# Mutations in a nanobody directed at a PAC domain-containing protein

The target is a PAC domain-containing protein from Lactobacillus.

Target sequence: MNLFSIHMPKSVSKVKAIVDDLRSGRKDKHAFWFEVRGRFVYIQYLAVRNKAGEYLGVLEVLQDITDLRALQGKKKEL

Starting nanobody, numbered sequentially rather than by an antibody scheme: EVQLLESGGGLVQPGGSLRLSCAASGRNIDDFFLAWFRQAPGKERELVSEILNPSYIRYADSVKGRFTISRDNSKNTLYLQMNSLKPEDTAVYYCNATDRDPEIGPDYWGQGTLVTVSS

The two are predicted to dock like this:
Amino acid sequence: MNLFSIHMPKSVSKVKAIVDDLRSGRKDKHAFWFEVRGRFVYIQYLAVRNKAGEYLGVLEVLQDITDLRALQGKKKEL
Amino acid sequence: EVQLLESGGGLVQPGGSLRLSCAASGRNIDDFFLAWFRQAPGKERELVSEILNPSYIRYADSVKGRFTISRDNSKNTLYLQMNSLKPEDTAVYYCNATDRDPEIGPDYWGQGTLVTVSS
């Protein structure tokens, strides 16, 4: 039973390759990034495993990093 | 093949409410970044709202606080709840589905549903 579902297209080659990597343990993460309607999106697919190392499923983490990419200088004070 | 069918448009008084539906067929809506666009007469098509996954929802400034995008995976349907409607909301509203895999897909568009807000 998958504890988390995969929210990826059912493309035969790419979806299968991502799932195979995560299920096998060859990787614990895949990441992609691209622009959608003027926003820069960063997506991670993370393998979820129990304490025994058994694959339970995939967690999708999506972040809009447009504003982060535009940061300049530094901020070190509160 | 993916098909999107909008419904729920109509004539409504200012201050009224409508709920638009976009029923998808062919593929699961989880495969897509989903959005509502609208096009008023003589204007360019504009983004109204988008939902990229359950944790990422955006609205155009002109509709924030009045419109709510949502989806129901069990019905494979995207919704737009429109409250406090104004004459400037008059437009044809379009459902859009963008394939999450950038290598696969064009956008899919519905044929649109007309919303008219007039006293």
């Amino acid at each position: 039973m998958n504890l988390f579902s995969i929210h990826m297209p059912k493309s035969v080659s790419k979806v299968k390759a991502i799932v195979d990597d995560l299920r096998s343990g060859r990787k614990d993460k895949h990441a992609f990034w691209f622009e959608v309607r003027g926003r820069f999106v960063y997506i991670q697919y993370l393998a979820v495993r129990n304490k025994a190392g058994e694959y339970l499923g995939v967690l999708e983490v999506l972040q809009d990093i447009t504003d982060l990419r535009a940061l300049q200088g530094k901020k070190k004070e509160l | 093949e993916v098909q999107l069918l909008e419904s729920g448009g109509g004539l409504v008084q200012p201050g009224g409410s409508l709920r638009l539906s976009c029923a998808a067929s062919g593929r699961n809506i989880d495969d897509f970044f989903l959005a509502w666009f609208r096009q008023a007469p003589g204007k360019e098509r504009e983004l109204v709202s988008e939902i990229l996954n359950p944790s990422y929802i955006r609205y155009a400034d002109s509709v924030k606080g009045r419109f709510t995008i949502s989806r129901d995976n069990s019905k494979n349907t995207l919704y737009l709840q429109m409250n406090s409607l104004k004459p400037e909301d008059t437009a044809v509203y379009y459902c859009n589905a963008t394939d999450r895999d950038p290598e696969i897909g064009p956008d899919y568009w519905g044929q649109g549903t007309l919303v008219t807000v007039s006293s």

Every structure and binding effect described here is predicted by computation, not measured.

1. The starting nanobody serves as the first template, the best design so far. I104Y puts an aromatic ring in CDR3 where Ile104 rests against the target's loop residue Ser11. Predicted binding is essentially unchanged, and the template is kept. Tyr104 lies against the same serine, and the binder's Asp31 gains a hydrogen bond to target His7. The larger side chain apparently finds little extra surface to cover.

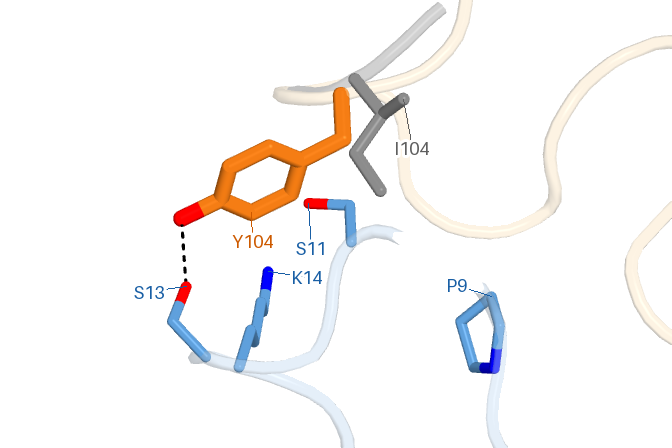
I104Y beside target Pro9, Ser11, Ser13 and Lys14, with the old side chain in gray, the new one in orange and target residues in blue. Dashes in these pictures mark polar contacts in a single prediction; only those that persist from model to model count as bonds in the text.

2. R27Y/Y56W alters two loops. Arg27 in CDR1 only grazes target Pro9 and Lys10, whereas Tyr56 in CDR2 lies against target Leu62 and Asp64 and hydrogen-bonds to the latter. Predicted affinity decreases, and both mutations are dropped. The mutant cannot be placed reliably on the target. Loss of the tyrosine hydroxyl, a good partner for a carboxylate, is a plausible cause, but the two mutations are not tested apart.

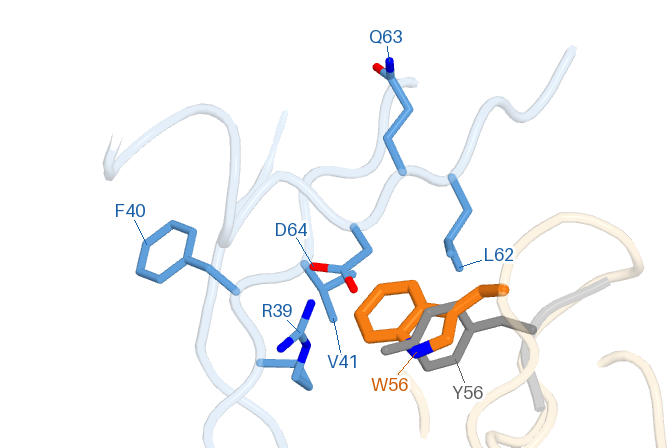
Y56W with target Arg39, Val41, Leu62 and Asp64 among its neighbors.

3. R58Y removes a positive charge from CDR2, where Arg58 presses against the similarly charged Arg39 of the target. This mutant is inferior by the score and is set aside. No dependable binding geometry emerges. Relieving repulsion would ordinarily help, so the result suggests that a bulky ring fits poorly at this position.

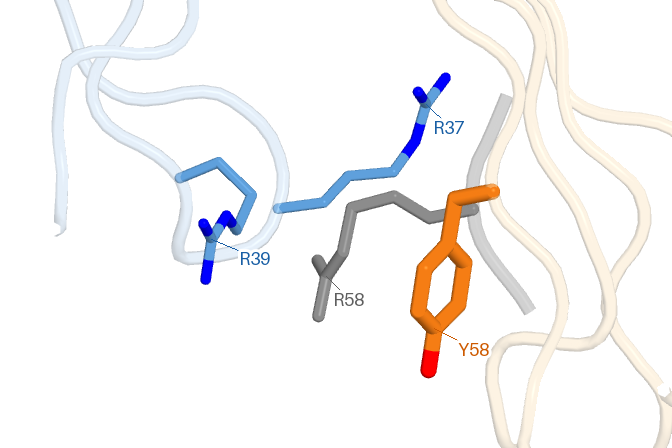
R58Y near target Arg37 and Arg39.

4. D30I replaces a CDR1 aspartate that hydrogen-bonds to target His7 with a hydrophobic residue. Predicted affinity stays about level, so the template stands. Ile30 finds no lasting partner, the nanobody shifts, and its Phe33 reaches target Leu62. The bond from position 30 seems either dispensable or offset by the new packing.

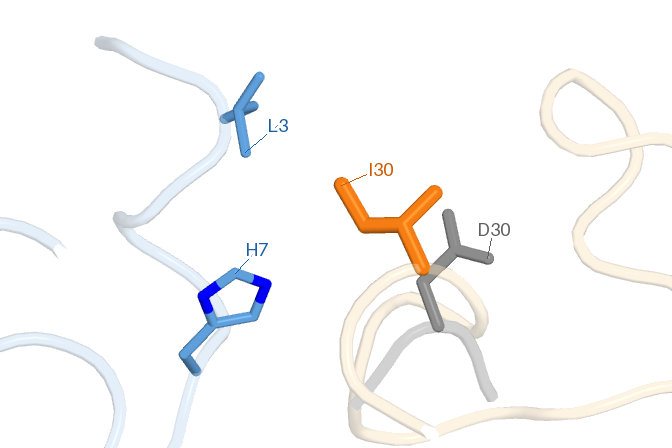
D30I with target Leu3 and His7.

5. A35I/L52M enlarges Ala35 in CDR1, which just brushes target Arg37, and gives a longer, more flexible side chain to position 52 in CDR2, where leucine meets target Leu62. The pair makes no appreciable difference to predicted binding and is not retained. Ile35 now leans on Arg37, and Met52 spans target Val41 and Leu62. The binder's Phe33, however, trades target Val36 and Ile43 for Leu62. Its framework Phe37 also leaves target Arg37, while its Arg58 approaches that like charge. Gains and losses probably cancel.

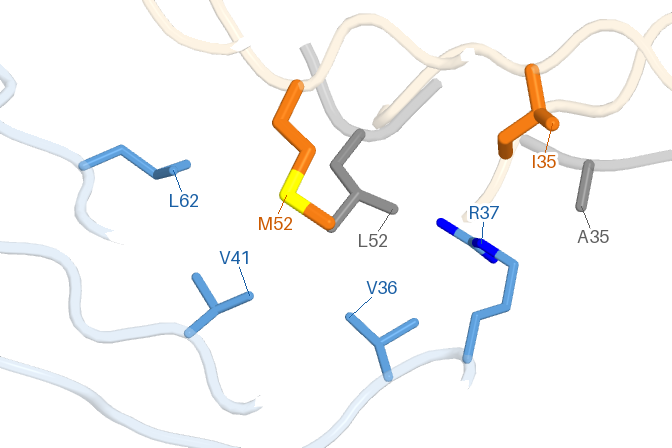
A35I/L52M with target Val36, Arg37, Val41 and Leu62.

6. R58P substitutes proline for the CDR2 arginine that lies against target Arg39. Predicted binding is stronger, and this mutant becomes the template. Pro58 keeps the contact with Arg39, which now also forms a salt bridge with the binder's Glu50. Target Arg37 gains a backbone hydrogen bond with binder Phe33 and closer packing with Ala35. Since tyrosine also removes the charge yet fares poorly, the benefit probably depends on proline being compact or rigid as well as neutral.

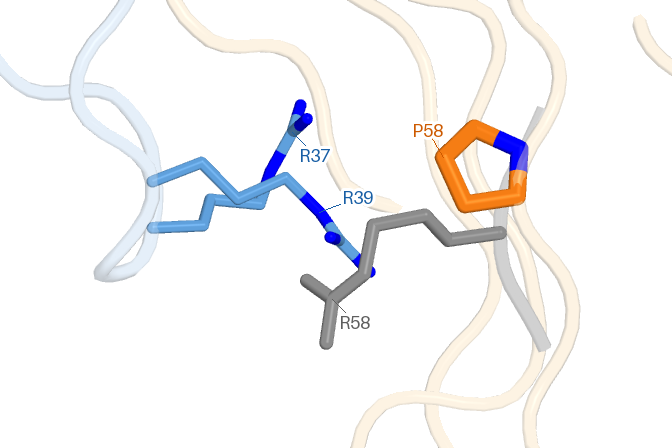
R58P near target Arg37 and Arg39.

7. D101N converts a CDR3 carboxylate into an amide. In the new template, Asp101 touches target Ser11 and hydrogen-bonds to it. By the score the two designs are comparable, and the aspartate stays. Asn101 makes only glancing contact with target Lys14, while the binder's Pro54 settles against target His7, perhaps making up for the lost bond.

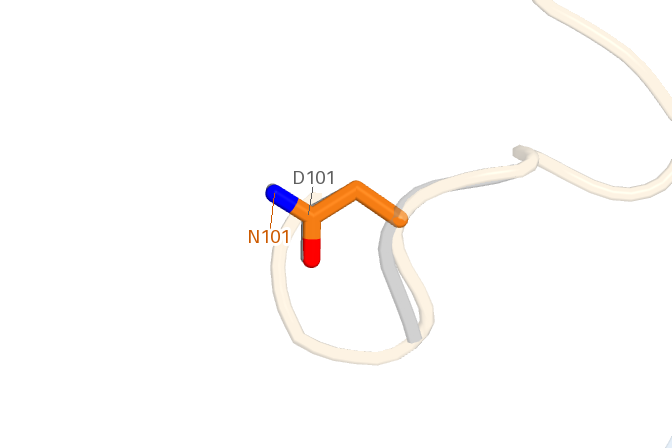
D101N with the earlier binder superimposed on the new pose and no target residue near enough to draw.

8. E50D shortens the CDR2 glutamate that forms salt bridges with target Arg37 and Arg39 and also rests against the latter. Predicted affinity decreases sharply, so Glu50 is kept. The modelled complex has no trustworthy arrangement. Because the charge is conserved, reach is the likely problem: with one methylene fewer, the carboxylate may be unable to engage both arginines.

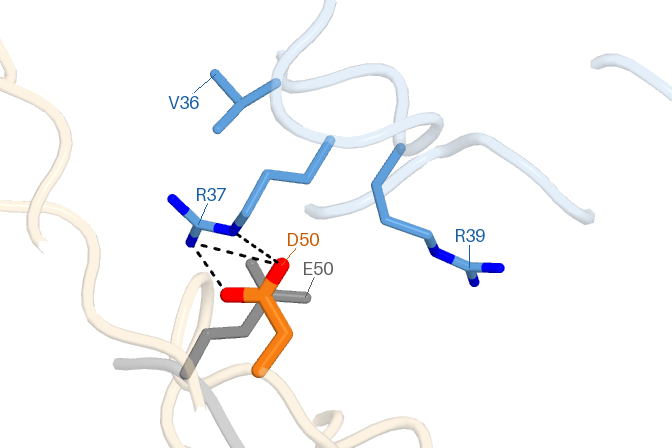
E50D with target Val36, Arg37 and Arg39.

9. E50W exchanges the same bridging glutamate for a large, neutral aromatic residue. Predicted binding is weaker, and the template is unchanged. In a shifted pose, Trp50 lies across target Val36, Arg37 and Arg39. Arg37 loses its backbone hydrogen bond with binder Phe33 and its contact with Ala35. The binder's Leu52 moves from target Leu62 to Asp64, and Phe33 picks up Leu62. Aromatic packing against the arginines may partly replace the salt bridges, which would explain why tryptophan costs less than aspartate.

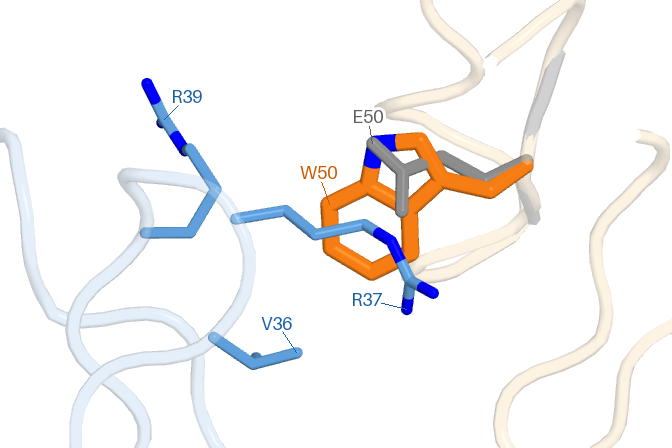
E50W with target Val36, Arg37 and Arg39, the earlier binder superimposed on the new pose.

10. D31N/D101G removes two negative charges. Asp31 in CDR1 sits against target Pro9, and Asp101 in CDR3 hydrogen-bonds to target Ser11. The mutant is far inferior by the score and is discarded. Its position on the target is uncertain. Glycine offers no side chain for bonding and may loosen CDR3, which would fit the earlier tolerance of asparagine there, but D31N could also be responsible.

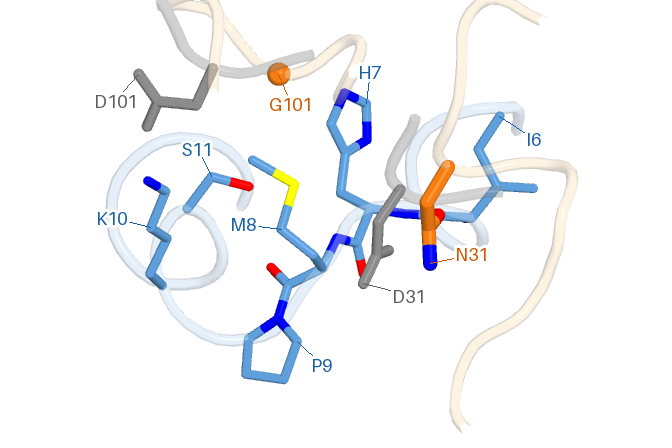
D31N/D101G along the target segment from Ile6 to Ser11.

11. A97G deletes a methyl group near the base of CDR3, where Ala97 has only marginal contact with target Arg37. Predicted affinity hardly moves, and the alanine is retained. Gly97 is just as peripheral, suggesting that the methyl contributes little to recognition.

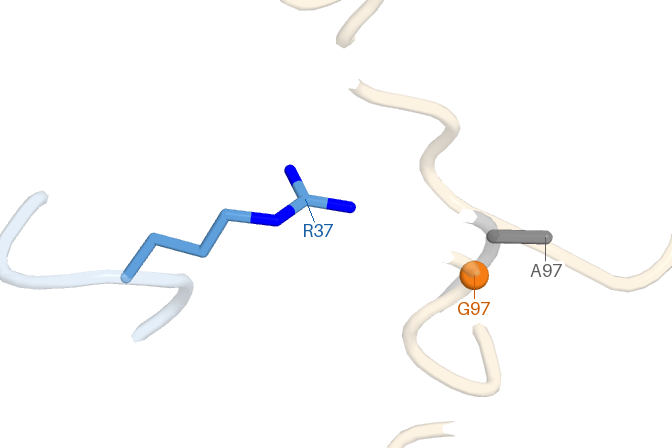
A97G beside target Arg37.

12. A35V adds two methyl groups to the CDR1 alanine, which in this template fits against target Arg37. Predicted binding is much weaker, and the mutation is rejected. No convincing complex is obtained. A branched side chain might crowd the arginine, but size alone is not the explanation, since the larger isoleucine is tolerated in mutant 5. That mutant also carries L52M and still has Arg58, so the room at position 35 may depend on its surroundings.

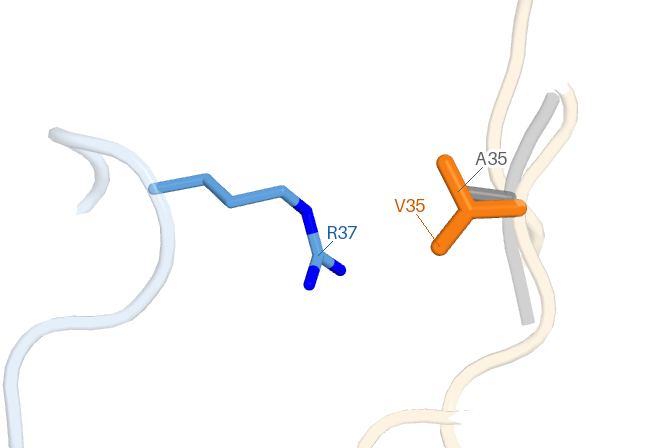
A35V beside target Arg37.

13. S55R introduces a long, positive side chain in CDR2, where Ser55 has no consistent target partner. The mutant scores on a par with the template, which remains in place. Arg55 skims target Phe4, and the binder's Ile104 loses contact with target Ser11. Position 55 appears to lie at the rim, where even a large change has little effect.

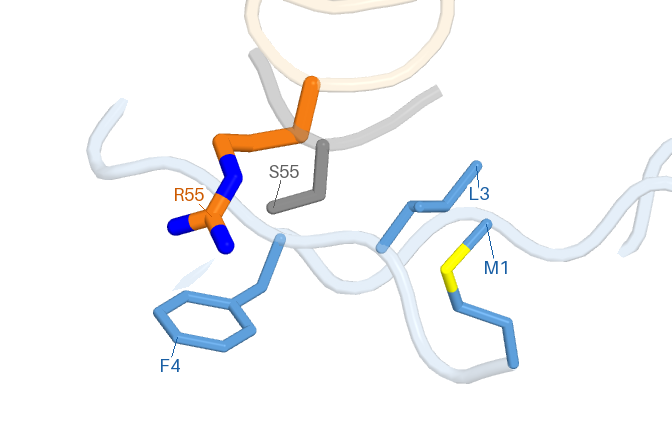
S55R with target Met1, Leu3 and Phe4.

14. T98I/P102Q changes two CDR3 residues: Thr98, which hydrogen-bonds to target Arg37, and Pro102, which rests on target Phe34. Predicted affinity increases, and both mutations join R58P in the template. Ile98 packs against Arg37 in place of the hydrogen bond, and Gln102 keeps the contact with Phe34. The pose shifts, bringing binder Leu52 onto target Val36 and taking Ile104 away from target Ser11. Isoleucine may suit the arginine's aliphatic stem, and removing proline may let the loop resettle, but neither mutation can be credited alone.

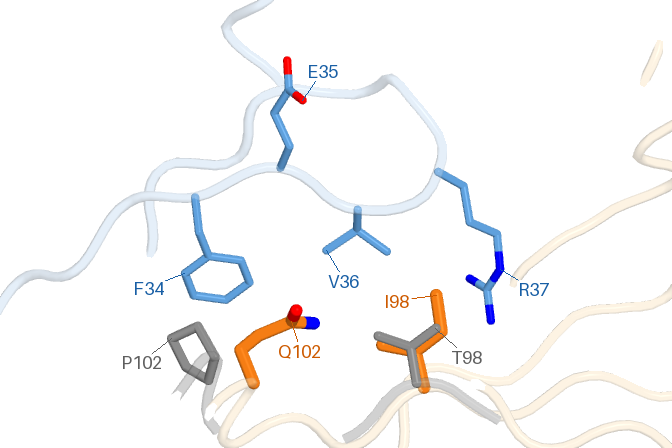
T98I/P102Q with target Phe34, Glu35, Val36 and Arg37.

15. A35D places a carboxylate where the binder's Ala35 meets target Arg37. By the score this mutant is markedly inferior, so alanine stays. The nanobody no longer adopts a well-defined pose. Although the charges are complementary, aspartate may be unable to form a salt bridge from this position, leaving the cost of shedding its water unpaid.

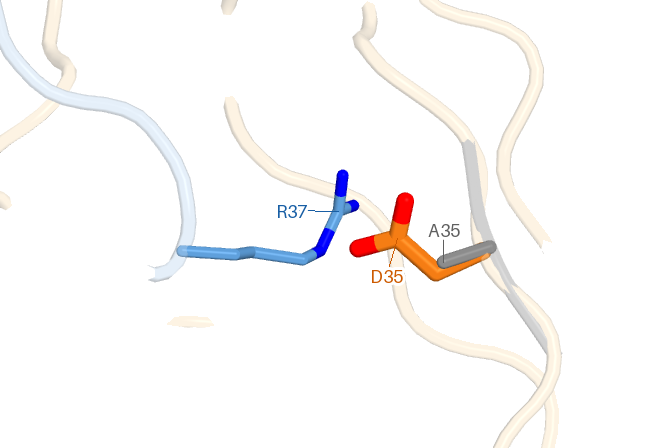
A35D beside target Arg37, the mutant superimposed on the earlier design's pose.

16. D101N is now made in the template carrying R58P/T98I/P102Q, where Asp101 forms a salt bridge with Lys14 on a target helix. Predicted binding is stronger, and the mutant becomes the template. Asn101 hydrogen-bonds to Lys14 and nestles against both it and target Val12. A neutral amide is easier to bury beside valine than a carboxylate, and it can still accept a hydrogen bond from lysine. The same mutation has no clear effect in mutant 7, so its value probably depends on the altered CDR3 and pose.

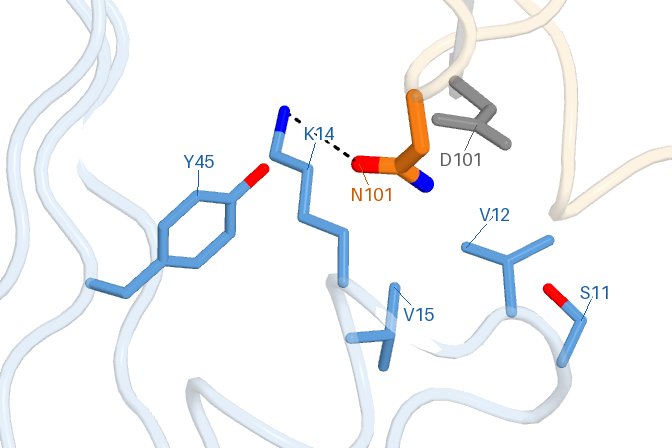
D101N with target Ser11, Val12, Lys14, Val15 and Tyr45.

17. A35D/E50Q moves a negative charge from CDR2 to CDR1. In the template, Ala35 touches target Arg37, and Glu50 pairs with both Arg37 and Arg39. Predicted affinity decreases steeply, and neither mutation is kept. There is no reliable pose to inspect, but an acid at position 35 evidently does not substitute for Glu50. A35D is already very damaging alone, so the cost of E50Q cannot be separated out.

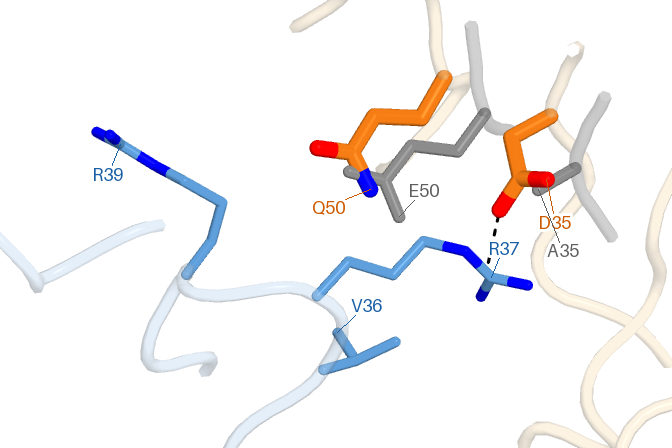
A35D/E50Q with target Val36, Arg37 and Arg39.

18. F33L/N53Y removes a ring from CDR1 and adds one to CDR2. Phe33 lies against target Phe34 and Val36 and has a backbone hydrogen bond with Arg37, while Asn53 touches target Leu62. Predicted binding is far weaker, and the template is retained. Leu33 preserves those contacts, and Tyr53 meets target Ile43 and Leu62 and hydrogen-bonds to Tyr45 and Glu60. As the pose shifts, binder Leu52 leaves Leu62 for target Arg39, Tyr56 reaches target Val41, and binder Arg100 loses its salt bridge with Glu60. Tyrosine may displace that arginine, or leucine may fill the hydrophobic patch less well than phenylalanine.

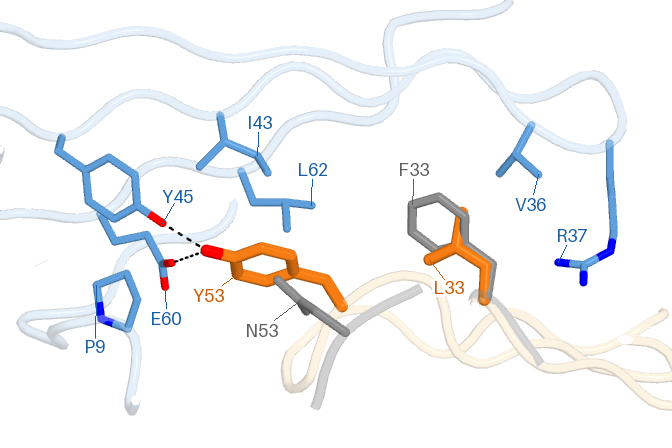
F33L/N53Y with target Val36, Arg37, Ile43, Tyr45, Glu60 and Leu62, the earlier binder superimposed on the new pose.

The best design overall is mutant 16, which carries R58P/T98I/D101N/P102Q. Its predicted binding is much stronger than that of the starting nanobody, although confidence in the modelled interface is only moderate.

Final sequence: EVQLLESGGGLVQPGGSLRLSCAASGRNIDDFFLAWFRQAPGKERELVSEILNPSYIPYADSVKGRFTISRDNSKNTLYLQMNSLKPEDTAVYYCNAIDRNQEIGPDYWGQGTLVTVSS

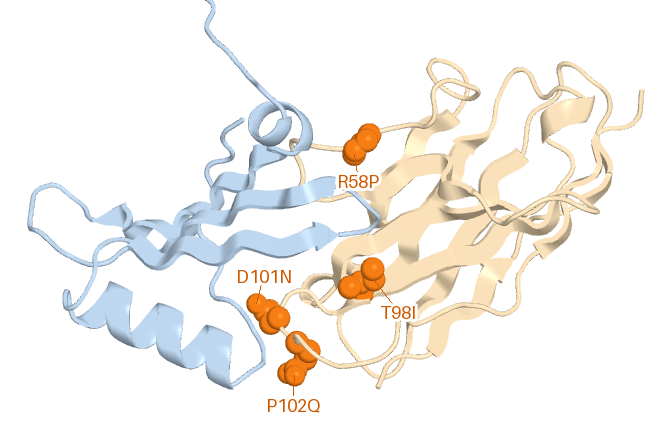
The whole final complex, with the target in pale blue, the binder in pale orange and side chains that differ from the start as orange spheres.

The predictions favor, above all, a binder that accommodates the target's Arg37 and Arg39. Binder position 50 is best served by glutamate, an acid long enough to pair with both. Around it, neutral side chains are preferred: Ala35, Phe37 and Ile98 pack against target Arg37, Asn96 hydrogen-bonds to it, and the compact Pro58 lies against target Arg39. The evidence for Ile98 comes only in combination with Gln102.

On the target's strands, Phe34, Val36 and Leu62 form a hydrophobic patch covered by the binder's Phe33 and Leu52, with Asn53 and Tyr56 alongside. Polar links border this patch, from binder Tyr56 to target Arg39 and Asp64, and from binder Arg100 to target Glu60. Elsewhere, binder Asp31 hydrogen-bonds to target Ser11, and an amide at position 101 is favored beside target Val12 and Lys14 once T98I/P102Q is present.

The predictions disfavor shortening Glu50 or replacing it with tryptophan, placing tyrosine at position 58, and placing valine or aspartate at position 35. They also disfavor R27Y/Y56W, D31N/D101G and F33L/N53Y as pairs, the last despite its new hydrogen bonds. Binder positions 30, 55, 97 and 104 tolerate the substitutions tried but show no predicted gain from them.